# Shaping a minibinder for an MmcQ/YjbR family protein

The target is an MmcQ/YjbR family DNA-binding protein from Actinomycetes. The site combines two neighboring tryptophans, several arginines and lysines, and a stretch running from a histidine through a loop to a tyrosine.

Target sequence: MTLTWQDVVTMATELPEVAESTWWRSPGLKVAGKGFARLRVEAEGGLALRCDLAEKHALLASGDPAFYTTPHYDGSPYILVDLDRVDEGRLRELLDAAWWLAAPAAARRRRERAADTA

Starting 89-residue minibinder: SLEEKERRVKEIQKTEEYQEFKERMAREARELRSKLSDEELMEFLKREYAKFLAKRLGIEDVEALKKKVSVGNFGVYDFLDDVDELVKQ

Predicted complex (target, then binder):
């Protein structure tokens, strides 16, 4: 199933304080001003997504071709995602995790408080 | 400890020297972006950031610090976001 950038934006903006914004001359997503996803339009494509290093290594080792890296991202807390191949449910989980990794402490506390009162 | 170094970096990030460094990095980024992809530019900025921190923290092994920075330590993504915003101005 092929996902588009608009699909990614729709999923991500269900999360609190997420906005679409330019990030280094590319479409991007930020939580409270902090970037966590970037569409690589000027290069080889793909979605660069903030990712815990252990999870990144597990995804790369899994054999799922949707997940990859390049020399630029190797060693960094970003994984590359092929939107033509990634499972939508998996992407939703990864976007949620990326939010928590990038969000400032105040934004995390606000989300936690909102969950308590919901 | 890593925790203590993270605290020291937060204090460094409050200094006028750090603000001046970010502004210099934004100027260099504007000059280099005609020659470098965004990813190459981000790698340049991470390297310069690690060198700046190494000097301020008294760390001689800059390569070890670069590795820690590359995995997200020491506020590197806050730094990159700040420079991106300055470049847009």
């Amino acid at each position: 199933m092929t996902l588009t950038w608009q699909d990614v934006v729709t999923m991500a903006t269900e999360l609190p304080e997420v906005a679409e914004s330019t990030w280094w001359r590319s479409p991007g997503l930020k939580v409270a001003g902090k970037g966590f996803a970037r569409l690589r339009v000027e290069a080889e494509g793909g979605l660069a997504l903030r990712c815990d290093l252990a999870e990144k290594h597990a995804l790369l080792a899994s054999g799922d071709p949707a997940f990859y890296t390049t020399p630029h991202y190797d060693g960094s807390p970003y994984i590359l995602v092929d939107l033509d191949r990634v499972d939508e449910g998996r992407l939703r989980e990864l976007l949620d995790a990326a939010w928590w990794l990038a969000a400032p402490a105040a934004a995390r506390r606000r989300r936690e408080r909102a969950a308590d009162t919901a | 400890s890593l925790e203590e170094k993270e605290r020291r970096v937060k204090e460094i990030q409050k200094t006028e020297e750090y603000q001046e460094f970010k502004e210099r990095m934004a100027r260099e980024a504007r000059e280099l972006r005609s020659k470098l992809s965004d990813e190459e530019l981000m790698e340049f900025l991470k390297r310069e950031y690690a060198k700046f921190l190494a000097k301020r923290l008294g760390i001689e092994d800059v390569e070890a610090l670069k590795k820690k920075v590359s995995v997200g330590n020491f506020g590197v993504y806050d730094f990159l976001d700040d420079v991106d915003e300055l470049v847009k101005q």

All structures and outcomes here are model predictions, untested by experiment. Each step makes two substitutions in the template, the best design so far, so an outcome belongs to the pair.

## The charged patch and the aromatic surfaces

Step 1 changes binder Glu39 to Leu and Lys88 to Leu, and the predicted complex is looser than with the template. Glu39 forms salt bridges with target Arg38 and Arg40 and hydrogen bonds with His72 and Tyr73, while Lys88 bonds to the target's Thr22 backbone. Leucine side chains can do neither job, a plausible cause, though the variant cannot be placed reliably.

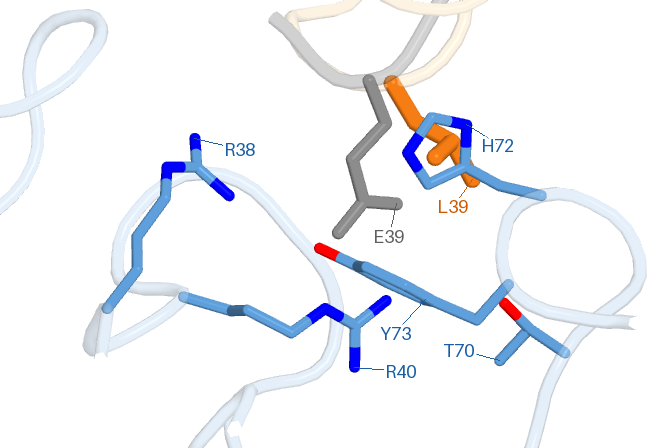
Glu39 to Leu, overlaid on the template's pose, with the old side chain gray, the new one orange, and target residues including Arg38, Arg40 and Tyr73 blue. Throughout, dashed lines are the polar contacts of just the one model drawn; only those that persist from model to model count as bonds in the text.

Step 2, Met42 to Ser and Tyr77 to Ile: predicted binding deteriorates. In the template, Met42 rests against target Trp24, and Tyr77 against target Pro77 and Tyr78. Smaller side chains may cover these rings less well, but their positions are uncertain.

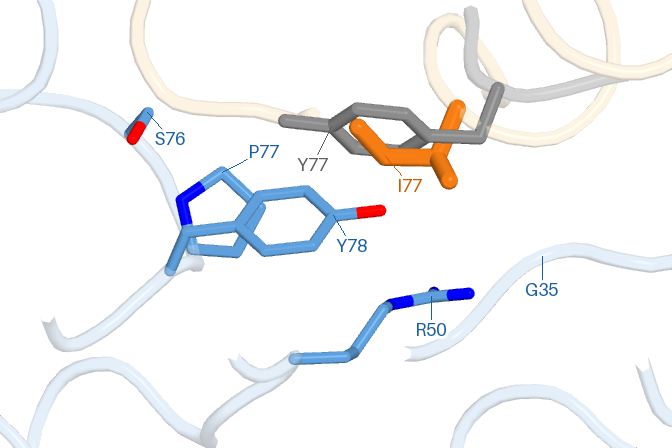
Tyr77 to Ile, near target Arg50, Pro77 and Tyr78.

With Val71 to Met and Asp78 to Glu in step 3, the binder is expected to grip about the same. Val71's packing against target Leu53 and Asp78's salt bridge to target Lys34 both fade to glancing contacts, suggesting that neither is essential.

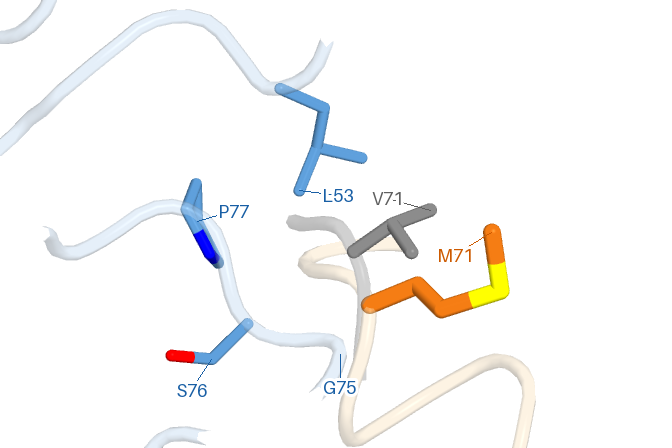
Val71 to Met, near target Leu53, Gly75, Ser76 and Pro77.

Per the model, step 4, Gly72 to Met and Asp84 to Val, probably leaves recognition intact. Met72 gives up glycine's faint contact with target Pro77. Val84 loses aspartate's hydrogen bond to the target's Trp24 backbone but still lies against Trp23 and Trp24. New contacts from binder Ala29 and Arg33 to Trp24 may help compensate.

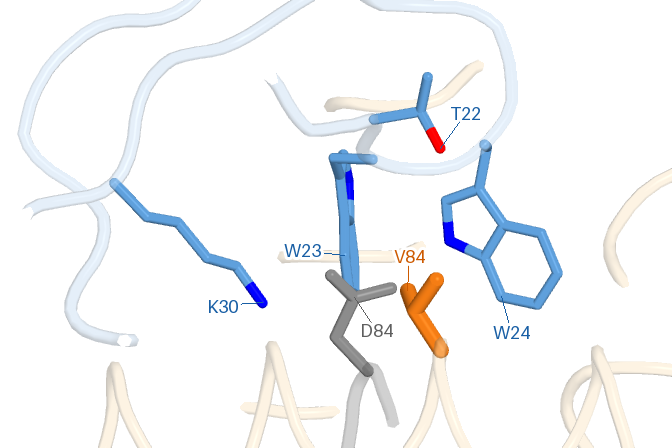
Asp84 to Val, beside target Trp23 and Trp24.

Step 5 takes Glu39 to Ser and Tyr77 to Leu, and computed affinity falls sharply. No dependable structure emerges. Serine lacks the charge and reach that Glu39 offers target Arg38 and Arg40, and leucine lacks the ring that meets target Pro77 and Tyr78, so either could be responsible.

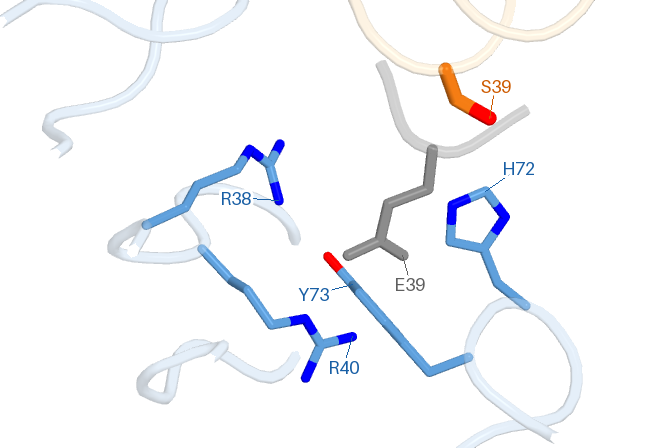
Glu39 to Ser, near target Arg38, Arg40, His72 and Tyr73.

## Along the target's Asp74 loop

Step 6 brings Lys46 to Ser and Leu80 to Ile, and the modelled complex is about as tight as before. Ser46 drops lysine's slight contact with target Ser76, while Ile80 settles against target Trp24, which leucine only grazes. The extra packing brings no net gain, and the starting design remains the template.

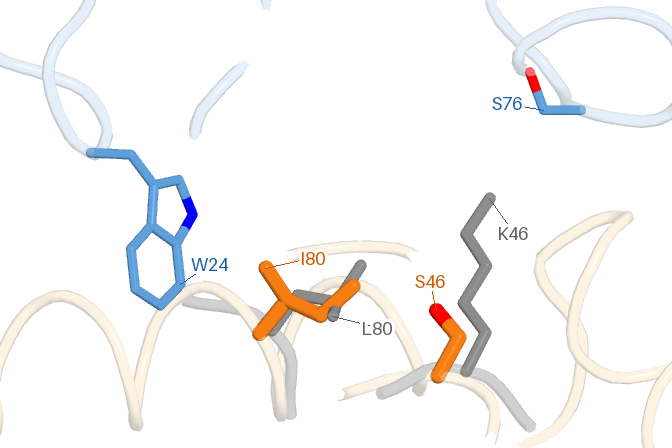
Leu80 to Ile and Lys46 to Ser, with target Trp24 and Ser76.

Step 7, Ser70 to Asn and Val71 to Ala: predicted binding improves greatly. Ser70 only skims the target loop from Gly75 to Pro77, whereas Asn70 hydrogen-bonds to the backbone of target Asp74. Ala71 trades valine's packing against target Leu53 for light contacts there and along the loop. The longer amide may anchor this edge, with alanine perhaps giving it room. Both substitutions enter the template.

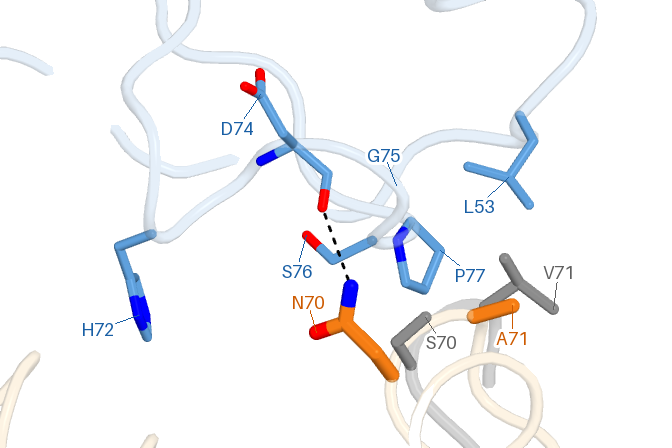
Ser70 to Asn and Val71 to Ala, with target Leu53 and the Asp74 to Pro77 loop.

## Around the tryptophan pair

With Leu80 to Glu and Asp84 to Phe in step 8, the binder's predicted grip weakens. Glu80 lies against target Trp23, where leucine brushed Trp24. Phe84 covers target Thr22 and both tryptophans but loses aspartate's backbone hydrogen bond. Binder Val83, Glu85 and Lys88 also lose interactions, so the bulky ring may be displacing their helix.

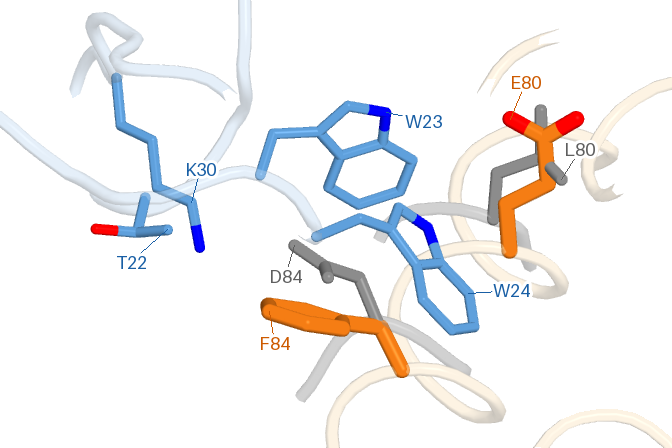
Asp84 to Phe and Leu80 to Glu, with target Thr22, Trp23 and Trp24.

In step 9, the model suggests that Leu80 to Phe and Lys88 to Ser probably impair recognition. Phenylalanine engages target Trp24 no more than leucine does. Ser88 loses lysine's hold on target Thr22, and binder Glu85's salt bridge to target Lys30 disappears, which may loosen the end of the helix.

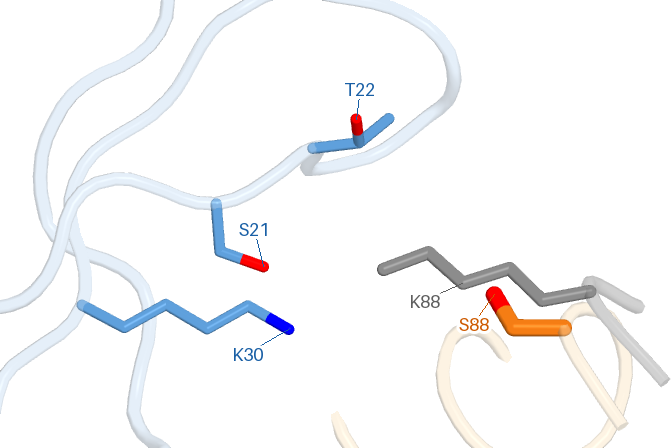
Lys88 to Ser, near target Thr22 and Lys30.

As a result of Val83 to Leu and Asp84 to Lys in step 10, predicted affinity drops steeply. Both original residues sit against target Trp24. Crowding there, or a positive charge near target Lys30, could be the cause, but the variant has no trustworthy pose to check.

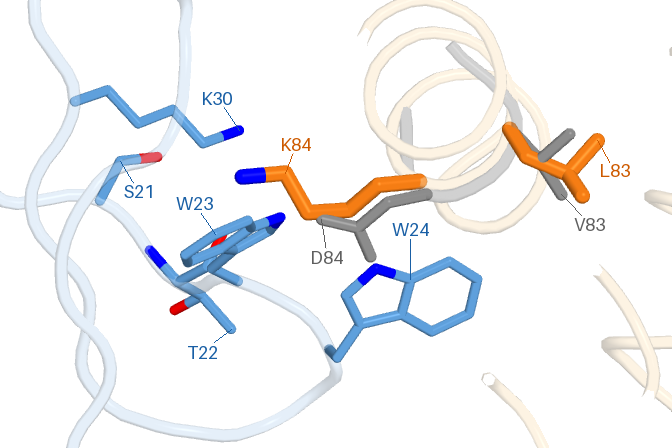
Asp84 to Lys and Val83 to Leu, overlaid on the template's pose beside target Trp23, Trp24 and Lys30.

Step 11 pairs Glu39 to Ser with Asp84 to Gln, and the computed complex is far looser. Its geometry is unresolved, but the pair removes the acid facing target Arg38 and Arg40 and lengthens the residue beside the tryptophans, possibly disturbing two anchors at once.

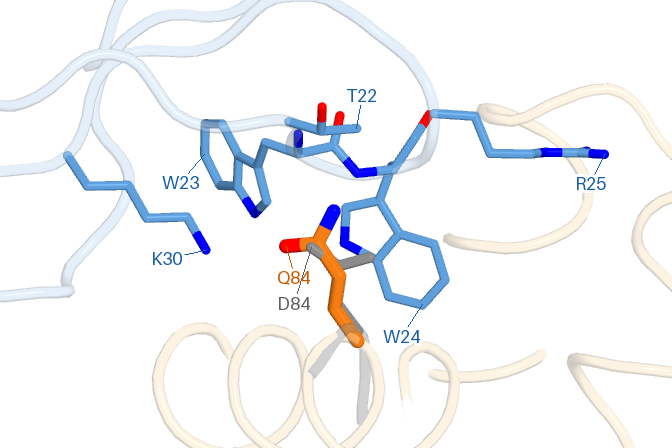
Asp84 to Gln, overlaid on the template's pose beside target Trp23, Trp24 and Lys30.

Step 12, Arg33 to Leu and Asp82 to Glu: modelled binding improves. The template's Arg33 makes only passing contact with target Arg25, another positive residue. Leu33 nestles against target Trp24 and makes a backbone hydrogen bond to Arg25. Neither acid at binder position 82 keeps a stable target contact, so leucine's nonpolar fit is the likelier explanation, although it is not tested alone. Both are carried forward.

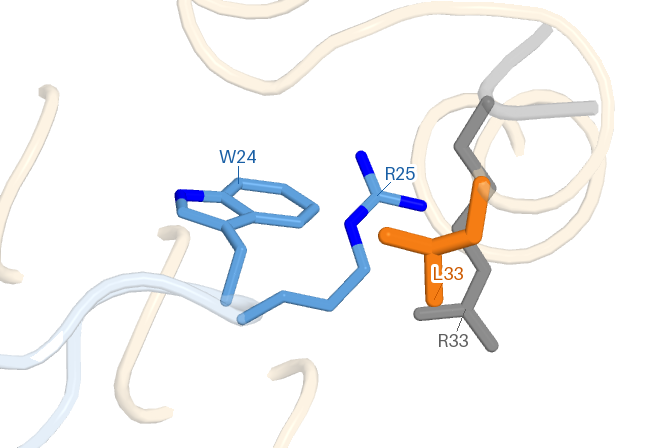
Arg33 to Leu, beside target Trp24 and Arg25.

## Polar contacts across the site

With Asn70 to Lys and Ala71 to Val in step 13, the binder is predicted to grip far worse. Lys70 brushes several target residues but loses the bond to the Asp74 backbone, while Val71 presses against target Gly75. This fits the idea that the Asn70 and Ala71 pair anchors the loop, without separating their roles.

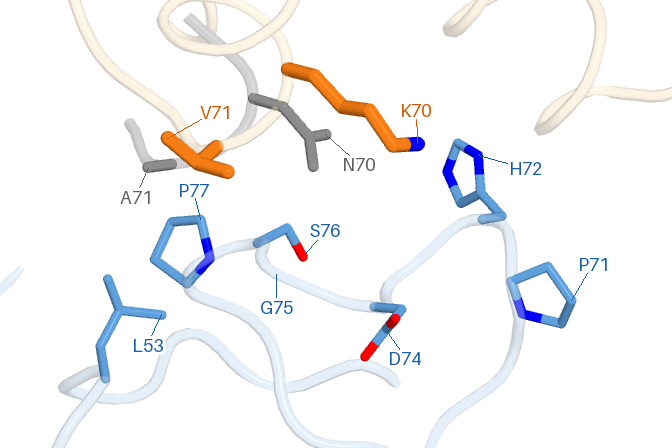
Asn70 to Lys and Ala71 to Val, with target His72, Asp74 and Gly75.

According to the model, step 14, Lys46 to Gln and Asp84 to Trp, probably weakens recognition. Gln46 loses a marginal contact with target Ser76. Trp84 leans on target Trp24 and Arg25 but gives up aspartate's contact with Trp23, its bond to the Trp24 backbone and the salt bridge it makes with Lys30 in this template. A large ring again seems a poor fit.

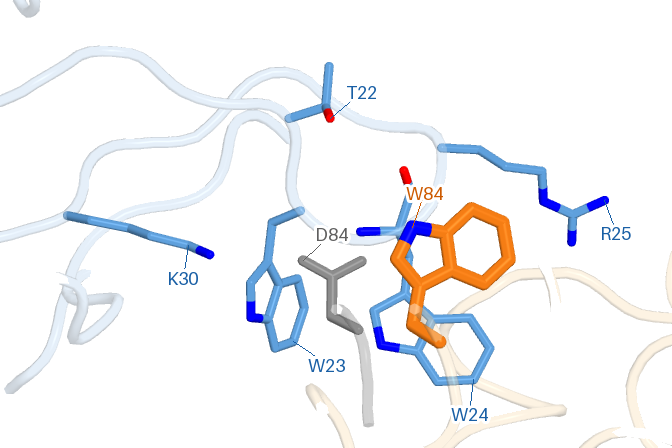
Asp84 to Trp, among target Trp23, Trp24, Arg25 and Lys30.

After Leu36 to Ser and Asp81 to Gln in step 15, expected affinity holds. Binder residue 36 bonds to target Arg25 through its backbone, which serine does too. Gln81 keeps aspartate's bond to the target's Gly35 backbone and adds one to Gly33. Contacts gained and lost elsewhere may cancel out, and the template stays unchanged.

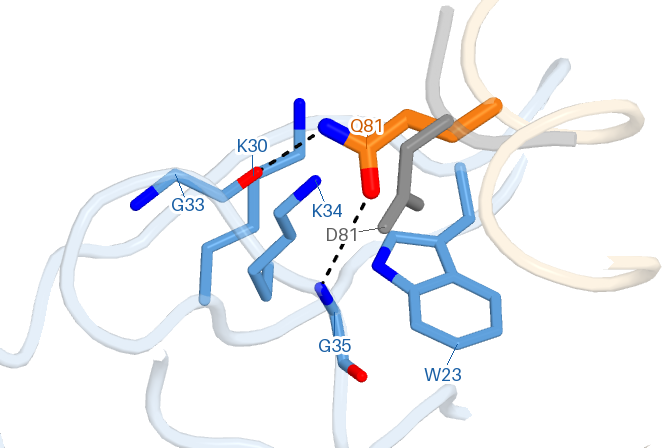
Asp81 to Gln, near target Gly33, Lys34 and Gly35.

Step 16 changes Met42 to Glu and Val87 to Ala, and the predicted complex is tighter. Binder Glu42 keeps methionine's contacts with target Trp23 and His72, adding a hydrogen bond to His72 and a salt bridge to Arg38, which binder Glu39 relinquishes. Ala87 meets target Trp24 as valine does. Glutamate seems to suit a spot that is both aromatic and positively charged, though alanine may contribute. Both are kept.

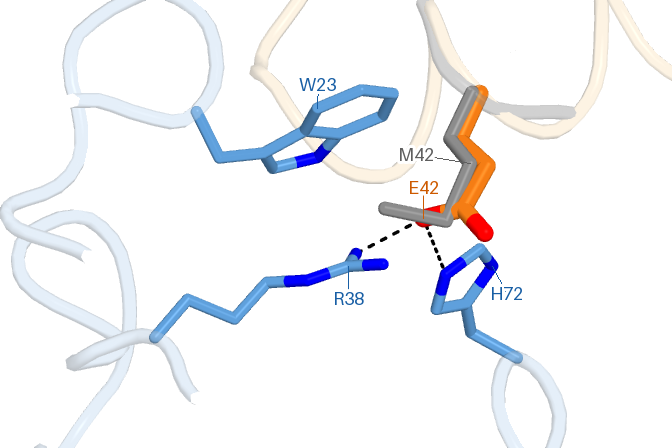
Met42 to Glu, with target Trp23, Arg38 and His72.

## What this target wants from a binder

The best design carries Leu33, Glu42, Asn70, Ala71, Glu82 and Ala87, and is predicted to bind far better than the start, with a confidently modelled interface.

Final sequence: SLEEKERRVKEIQKTEEYQEFKERMAREARELLSKLSDEELEEFLKREYAKFLAKRLGIEDVEALKKKVNAGNFGVYDFLDEVDELAKQ

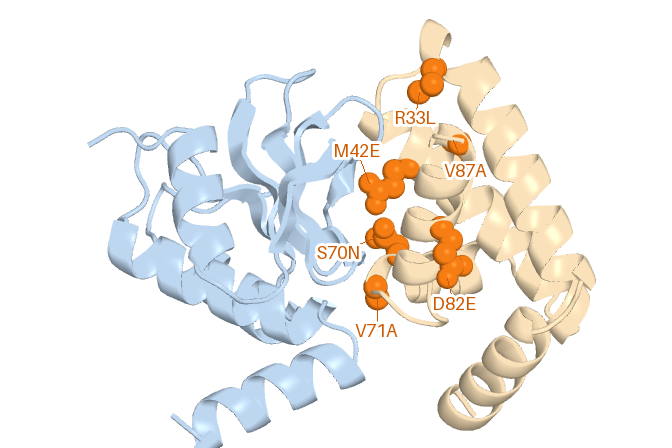
The final complex, with the target pale blue, the binder pale orange and side chains that differ from the start as orange spheres.

The predictions favor a nonpolar cradle for target Trp24, built from binder Ala29, Leu33, Leu41, Leu45, Val83 and Ala87. They favor glutamates at binder positions 39 and 42, facing target Arg40 and Arg38, and Asn70 beside a small Ala71 to reach the target's Asp74 backbone. The binder's aromatic Tyr77 and long, hydrogen-bonding Lys88 also look worth keeping, while positions 36, 78 and 81 tolerate the replacements tried.

Because substitutions come in pairs, the warnings are inferences too. Avoid stripping the charge from binder position 39 or putting lysine at 70. Keep position 84 compact: aspartate or valine fits beside the target's tryptophans, while every variant with a larger residue there is predicted to bind worse.